The target is a bacterial hemerythrin, a metal-binding protein. The site was a mostly helical surface with exposed hydrophobic side chains and charged edges, and the binder was a 63-residue minibinder with two helices.

Target sequence: MTGKWTEDLSVGVEEIDAQHKEVFATADALLAAVEKGGGHGEVTKVIAFLERYVENHFQMEETYMKRFHYPEYPRHKIEHTTFISDFYDLRQELDNDGVTPELTVRLANRIGDWLVDHIGQMDKALGAFLRKRL

Starting binder: MDDREFLRESARYFAAWSLKFGLFLLERAADDDESLSEEDREAFRAAARRPIESFEETMRRLQ

The two are predicted to dock like this:
Amino acid sequence: MTGKWTEDLSVGVEEIDAQHKEVFATADALLAAVEKGGGHGEVTKVIAFLERYVENHFQMEETYMKRFHYPEYPRHKIEHTTFISDFYDLRQELDNDGVTPELTVRLANRIGDWLVDHIGQMDKALGAFLRKRL
Amino acid sequence: MDDREFLRESARYFAAWSLKFGLFLLERAADDDESLSEEDREAFRAAARRPIESFEETMRRLQ
Repeated sequence: MTGKWTEDLSVGVEEIDAQHKEVFATADALLAAVEKGGGHGEVTKVIAFLERYVENHFQMEETYMKRFHYPEYPRHKIEHTTFISDFYDLRQELDNDGVTPELTVRLANRIGDWLVDHIGQMDKALGAFLRKRL
Repeated sequence: MDDREFLRESARYFAAWSLKFGLFLLERAADDDESLSEEDREAFRAAARRPIESFEETMRRLQ
């Protein structure tokens, strides 16, 4: 499934670390439900929840960045927008072709790899910035 | 609002989304949909466990 949150992924802000732990746990649950869920209609509902869930996480981070005047906000938002665009493309594929084992694997890999890379490359920098202001 | 408290309220709000998803999965497991096998229903129940536990942990640690 996706990876697990480990202490190596801590960004130094307890409230953000809590959200990241939630994201890993919930993404695993969503992907497990997609893999094991019933017909096309059920999988579509689960995928819609996953999309909304990820969008809410990104909106929370962007709200933090705006509130604290984070200088790298535009670059960070581009990363969020790019992921959502990729996710939209996968959802269009699902709508057109239905659920396949290949699609499920691609979703799991995209989300898992992206979460680890994004936290390590961008959210740690945000965490360091926020720690100086808290 | 204090900046730290803003972060804590935001984290609690986001944790509520995890609870909503867990409850959504439990509702799917209990649905009268004849296309859902018992294996499907058990998979939804098992999948719901982690997001609900995560919500409970966040509320405990940040409150």

All structures and binding effects here were computed, and none was measured. Each mutant carried swaps in the binder and was compared with the parent sequence, the best design up to that point.

## Mutant 1: F14S/A15H

Binder F14 nestled among target residues including Q19, Y53, H57 and M60, while A15 grazed target E22. When F14S/A15H went into the binder, predicted affinity fell. The mutant could not be placed reliably. Losing a well-packed ring may have hurt, but so may adding histidine.

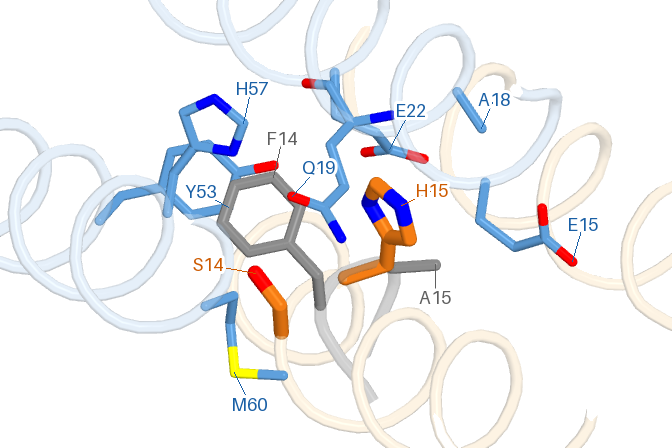
F14S/A15H, with old side chains gray, new ones orange, and target residues including Q19, E22, Y53 and M60 blue. In every panel, a dashed line is a polar contact in that particular model; the description keeps to bonds found in a majority of the models.

## Mutant 2: S10Y/D40P

Binder S10 rested on target Y64, and D40 lay at the fringe of target K36 and G38. The mutant was predicted to be on par with the parent sequence. Y10 reached target M60, T63 and Y64, and P40 met target G37, but extra contact brought no evident benefit, and neither swap was kept.

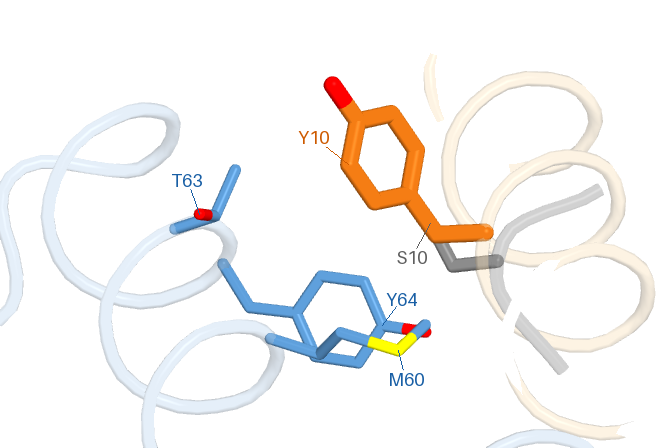
S10Y beside target M60, T63 and Y64.

## Mutant 3: F6S/F24M

Binder F6 lay against target Y64 and R67, while F24 brushed target K45 and V46. Against the target, this variant was predicted to perform worse. Its placement was uncertain. Serine plausibly gave up useful aromatic packing, although F24M may have contributed.

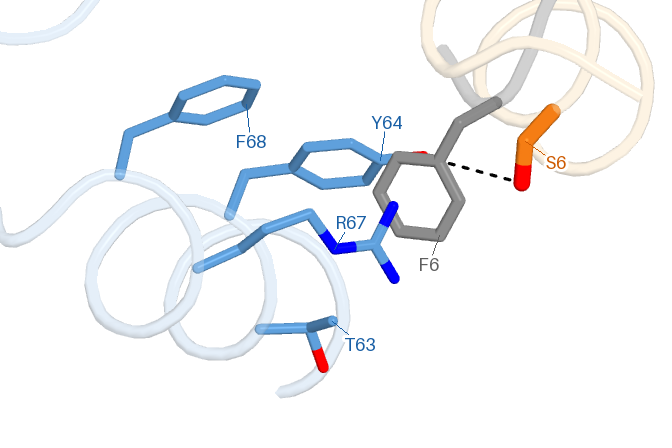
F6S near target Y64, R67 and F68.

## Mutant 4: R28M

Binder R28, late in the first helix, formed a salt bridge with target E42. In the model, the R28M variant bound about equally and was not kept. Methionine touched target E42 and V46, suggesting that nonpolar packing could substitute for the charge pair.

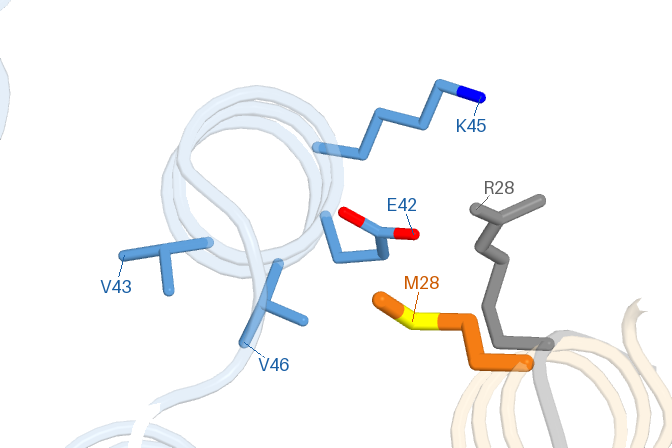
R28M near target E42 and V46.

## Mutant 5: L7R/P51A

Binder L7 tucked against target E15, Y64 and L134, and P51 against target A29. Predicted binding was greatly weakened relative to the parent sequence, and no dependable pose emerged. Arginine may have put a charge where leucine had covered largely nonpolar surface, though its effect was not isolated.

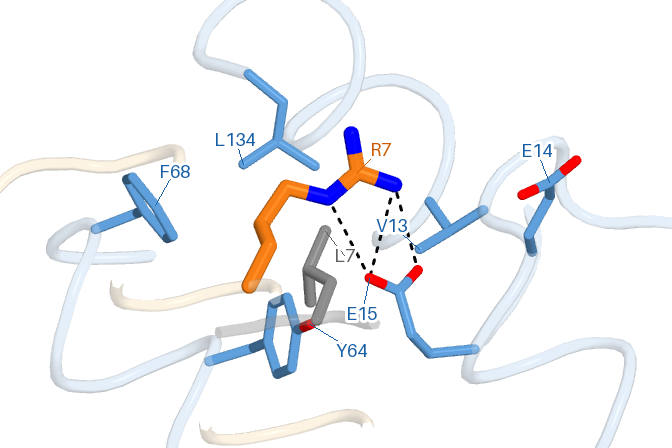
L7R near target E15, Y64 and L134.

## Mutant 6: D3L/L36P

Binder D3 made a salt bridge with target R67 and touched target F68, while L36, in the binder's loop, skimmed target G38. With both swaps in, predicted affinity fell sharply. The new contacts could not be trusted. A lost charge pair or a loop constrained by proline could have been responsible.

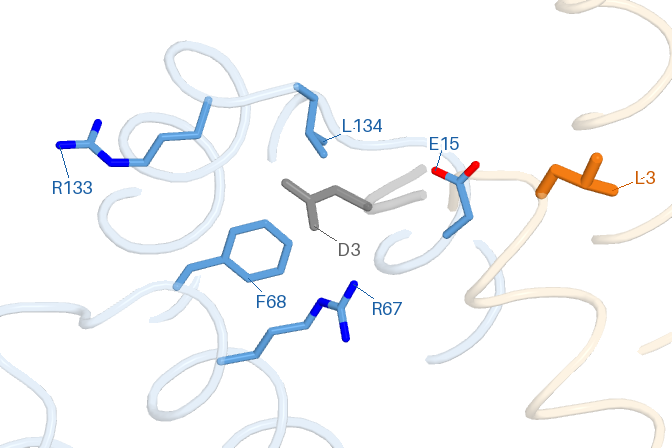
D3L laid onto the parent's pose, near target R67 and F68.

## Mutant 7: F6L/F24R

Binder F6 leaned on target Y64 and R67, and F24 just reached target K45 and V46. The mutant was expected to bind far more loosely and had no reliable placement. Leucine may have been a poor substitute for the ring, or arginine may have been repelled by target K45.

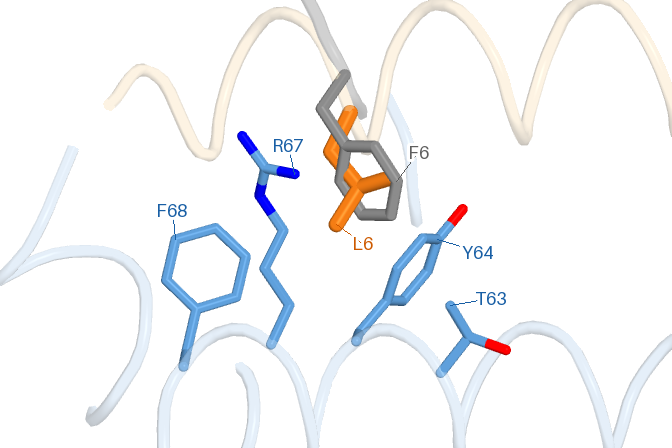
F6L laid onto the parent's pose, near target Y64 and R67.

## Mutant 8: R28V

Binder R28 lay along target E42 and paired with its charge. Against the target, R28V was predicted to perform better, and it became the parent sequence. Valine still touched target E42, while binder F24 and L25 settled onto target V46. Since methionine had only matched arginine, removing the charge seemed insufficient; the shorter valine may have let its neighbours pack more closely.

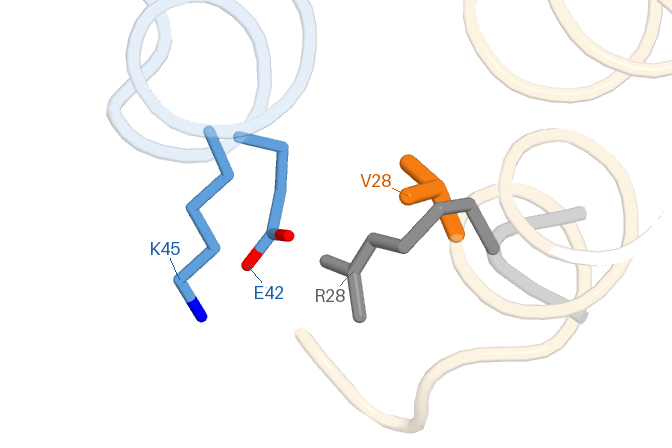
R28V beside target E42 and K45.

## Mutant 9: S18V/L62K

Binder S18 hydrogen-bonded to target E22 and Y53, and L62 contacted target E14 and E15. The variant bound much worse, according to the model, with no trustworthy pose. Valine lacks the hydroxyl for those hydrogen bonds, a plausible cost, but L62K also removed a hydrophobic side chain.

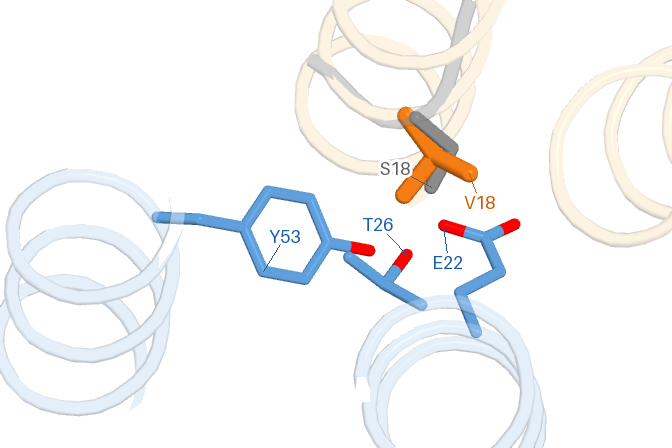
S18V laid onto the parent's pose, near target E22, T26 and Y53.

## Mutant 10: Y13N/F21L

Binder Y13 touched target M60, and F21 sat against target T26, V46 and F49. Predicted binding was essentially unchanged, so the parent sequence stayed. N13 made no lasting contact, L21 met target T26, L30, F49 and Y53, and binder W17 gained a hydrogen bond to target N56. Gains and losses may have cancelled.

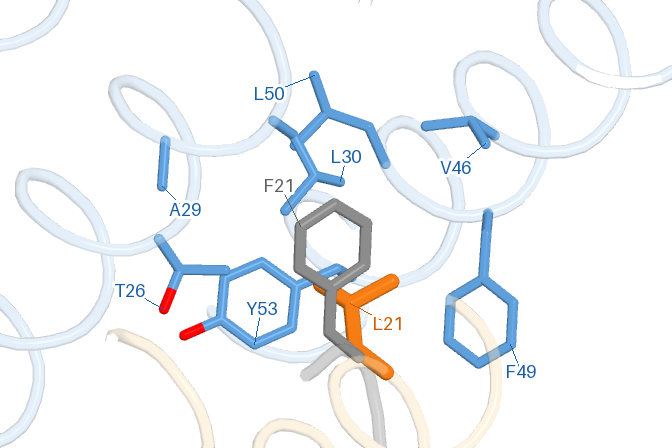
F21L among target T26, L30, F49 and Y53.

## Mutant 11: S35N/P51A

Binder S35, in the loop, grazed target H40, and P51, in the second helix, rested on target A29. When these swaps went in, predicted affinity fell. The binder shifted, leaving N35 skimming target G37 and G38 and A51 on target E22. Binder R4 lost its salt bridge to target E15. Both mutants containing P51A fared poorly, hinting that proline helped shape this helix, though neither tested it alone.

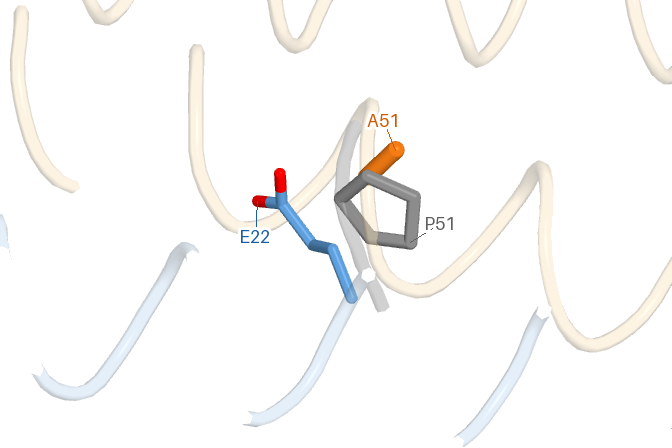
P51A near target E22, with the old binder laid onto the new pose.

## Mutant 12: L7E/Y13F

Binder L7 contacted target E15, Y64 and L134, and Y13 lay on target M60. The mutant was predicted to be far looser than the parent sequence, and its pose was unresolved. Charges of both signs at binder position 7 had now accompanied large losses, suggesting a need for a hydrophobic residue.

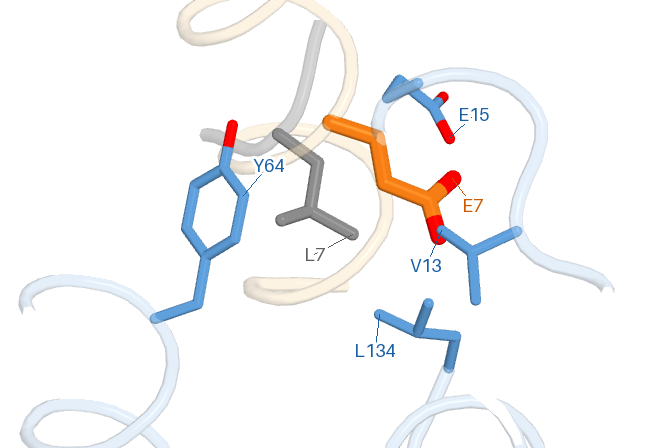
L7E laid onto the parent's pose, near target E15, Y64 and L134.

## Mutant 13: F21L/D40A

Binder F21 pressed against target T26, V46 and F49, and in this parent D40 hydrogen-bonded to target H40. Against the target, the variant performed far better in the predictions and became the parent sequence. The binder shifted, placing L21 on target F49 and Y53, and A40 on target A33. Binder F6 gained target F68, and binder Y13 hydrogen-bonded to target N56. The smaller, nonpolar side chains may have allowed a better fit. F21L had brought no gain alongside Y13N, so the credit went to the pair.

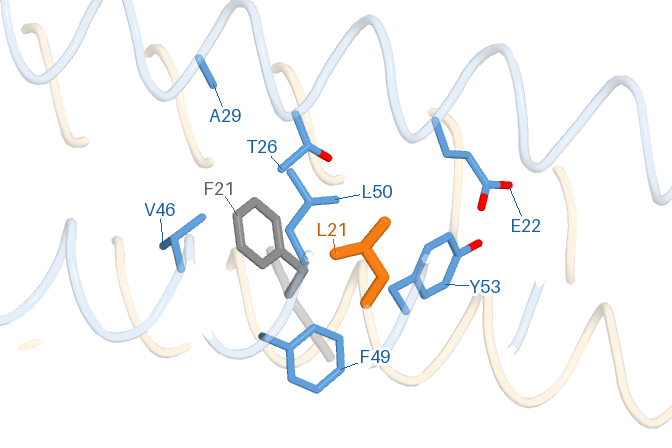
F21L near target T26, V46, F49 and Y53.

## Mutant 14: D3T

Binder D3 still paired with target R67 and touched target F68. The D3T variant was modelled to bind about equally and was set aside. Threonine lost the salt bridge but stayed on target F68. The bridge thus seemed dispensable here, casting some suspicion on the proline in D3L/L36P.

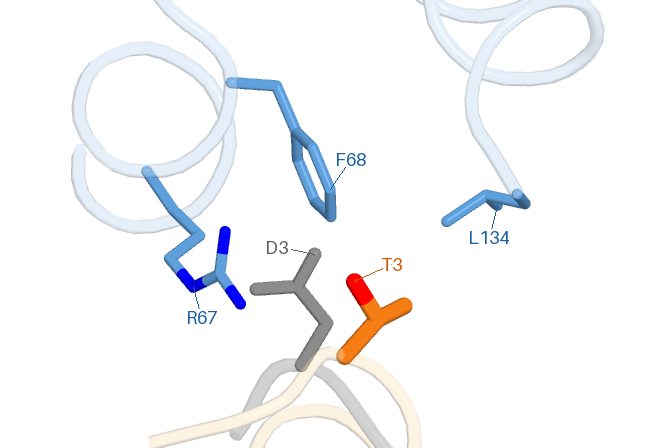
D3T beside target R67, F68 and L134.

## Mutant 15: F24W/A47S

Binder F24 now lay across target K45, V46 and F49, while A47 lightly touched target A25, T26 and A29. Computed binding was weakened relative to the parent sequence. W24 hydrogen-bonded to the backbone of target K45 but lost target V46, and S47 remained peripheral. The larger ring may have fitted less well, or serine may have suited the alanine-rich patch poorly; the contacts did not settle which.

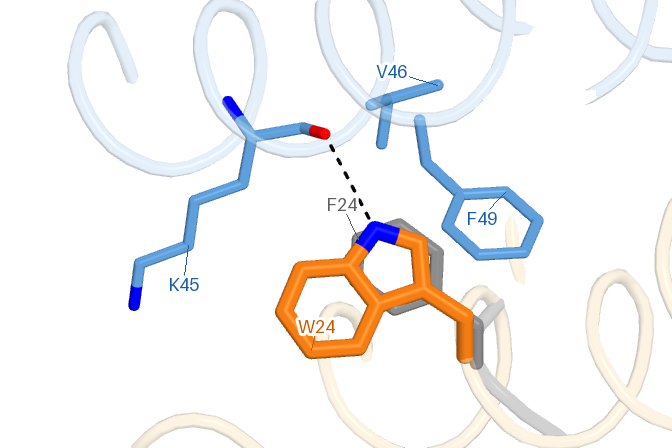
F24W against target K45, V46 and F49.

## Mutant 16: F14S/R50V

Binder F14 now contacted target E15, I16, Q19, M60 and Y64. Binder R50 touched target K21 and E22, close to the lysine's like charge. With F14S/R50V in the binder, predicted affinity rose, and both swaps were kept. S14 touched target E15 and hydrogen-bonded to target Q19, while V50 met target K21, E22 and A25. Relief of charge repulsion may have helped. F14S had fared worse with A15H, but both its partner and its surroundings differed, so serine could have been useful here or merely tolerated.

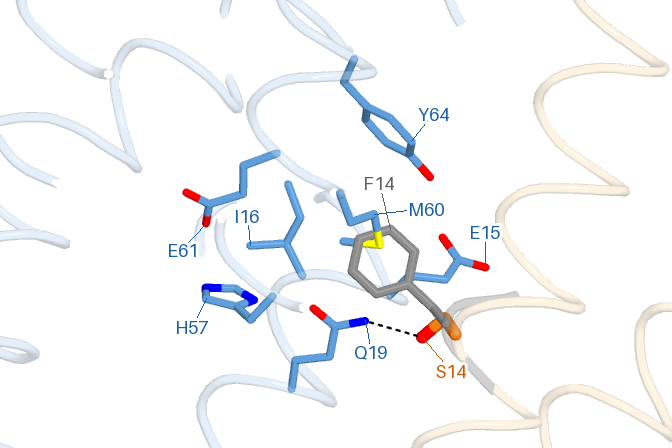
F14S near target E15, Q19, M60 and Y64.

## What the target wanted

The best design carried F14S/F21L/R28V/D40A/R50V and was predicted to bind far better than the start.

Final binder: MDDREFLRESARYSAAWSLKLGLFLLEVAADDDESLSEEAREAFRAAARVPIESFEETMRRLQ

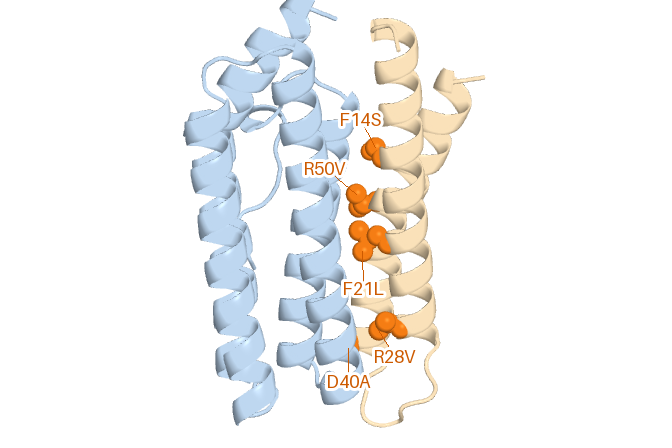
The final complex, with the target pale blue, the binder pale orange, and side chains that differ from the start as orange spheres.

The predictions favored a first helix with a largely hydrophobic face. At one end, binder F6 and L7 covered the patch formed by target Y64, F68 and L134. Further along, binder W17, L21, F24 and L25 covered target V46, F49 and Y53. Between these patches, binder Y13 and W17 hydrogen-bonded to target N56, binder S14 to target Q19, and binder S18 to target E22. From the second helix, binder S54 also bonded to target E22, and binder R61 paired with target E14 and E15.

Modest nonpolar side chains were favored at binder positions 21, 28, 40 and 50, although only valine 28 showed its benefit alone. Salt bridges from binder positions 3 and 28 appeared replaceable. With the caution that these swaps came in pairs, the predictions favored keeping the binder's rings at 6 and 24, its hydroxyl at 18 and its proline at 51, and avoiding charge at 7, arginine or tryptophan at 24, and proline at 36.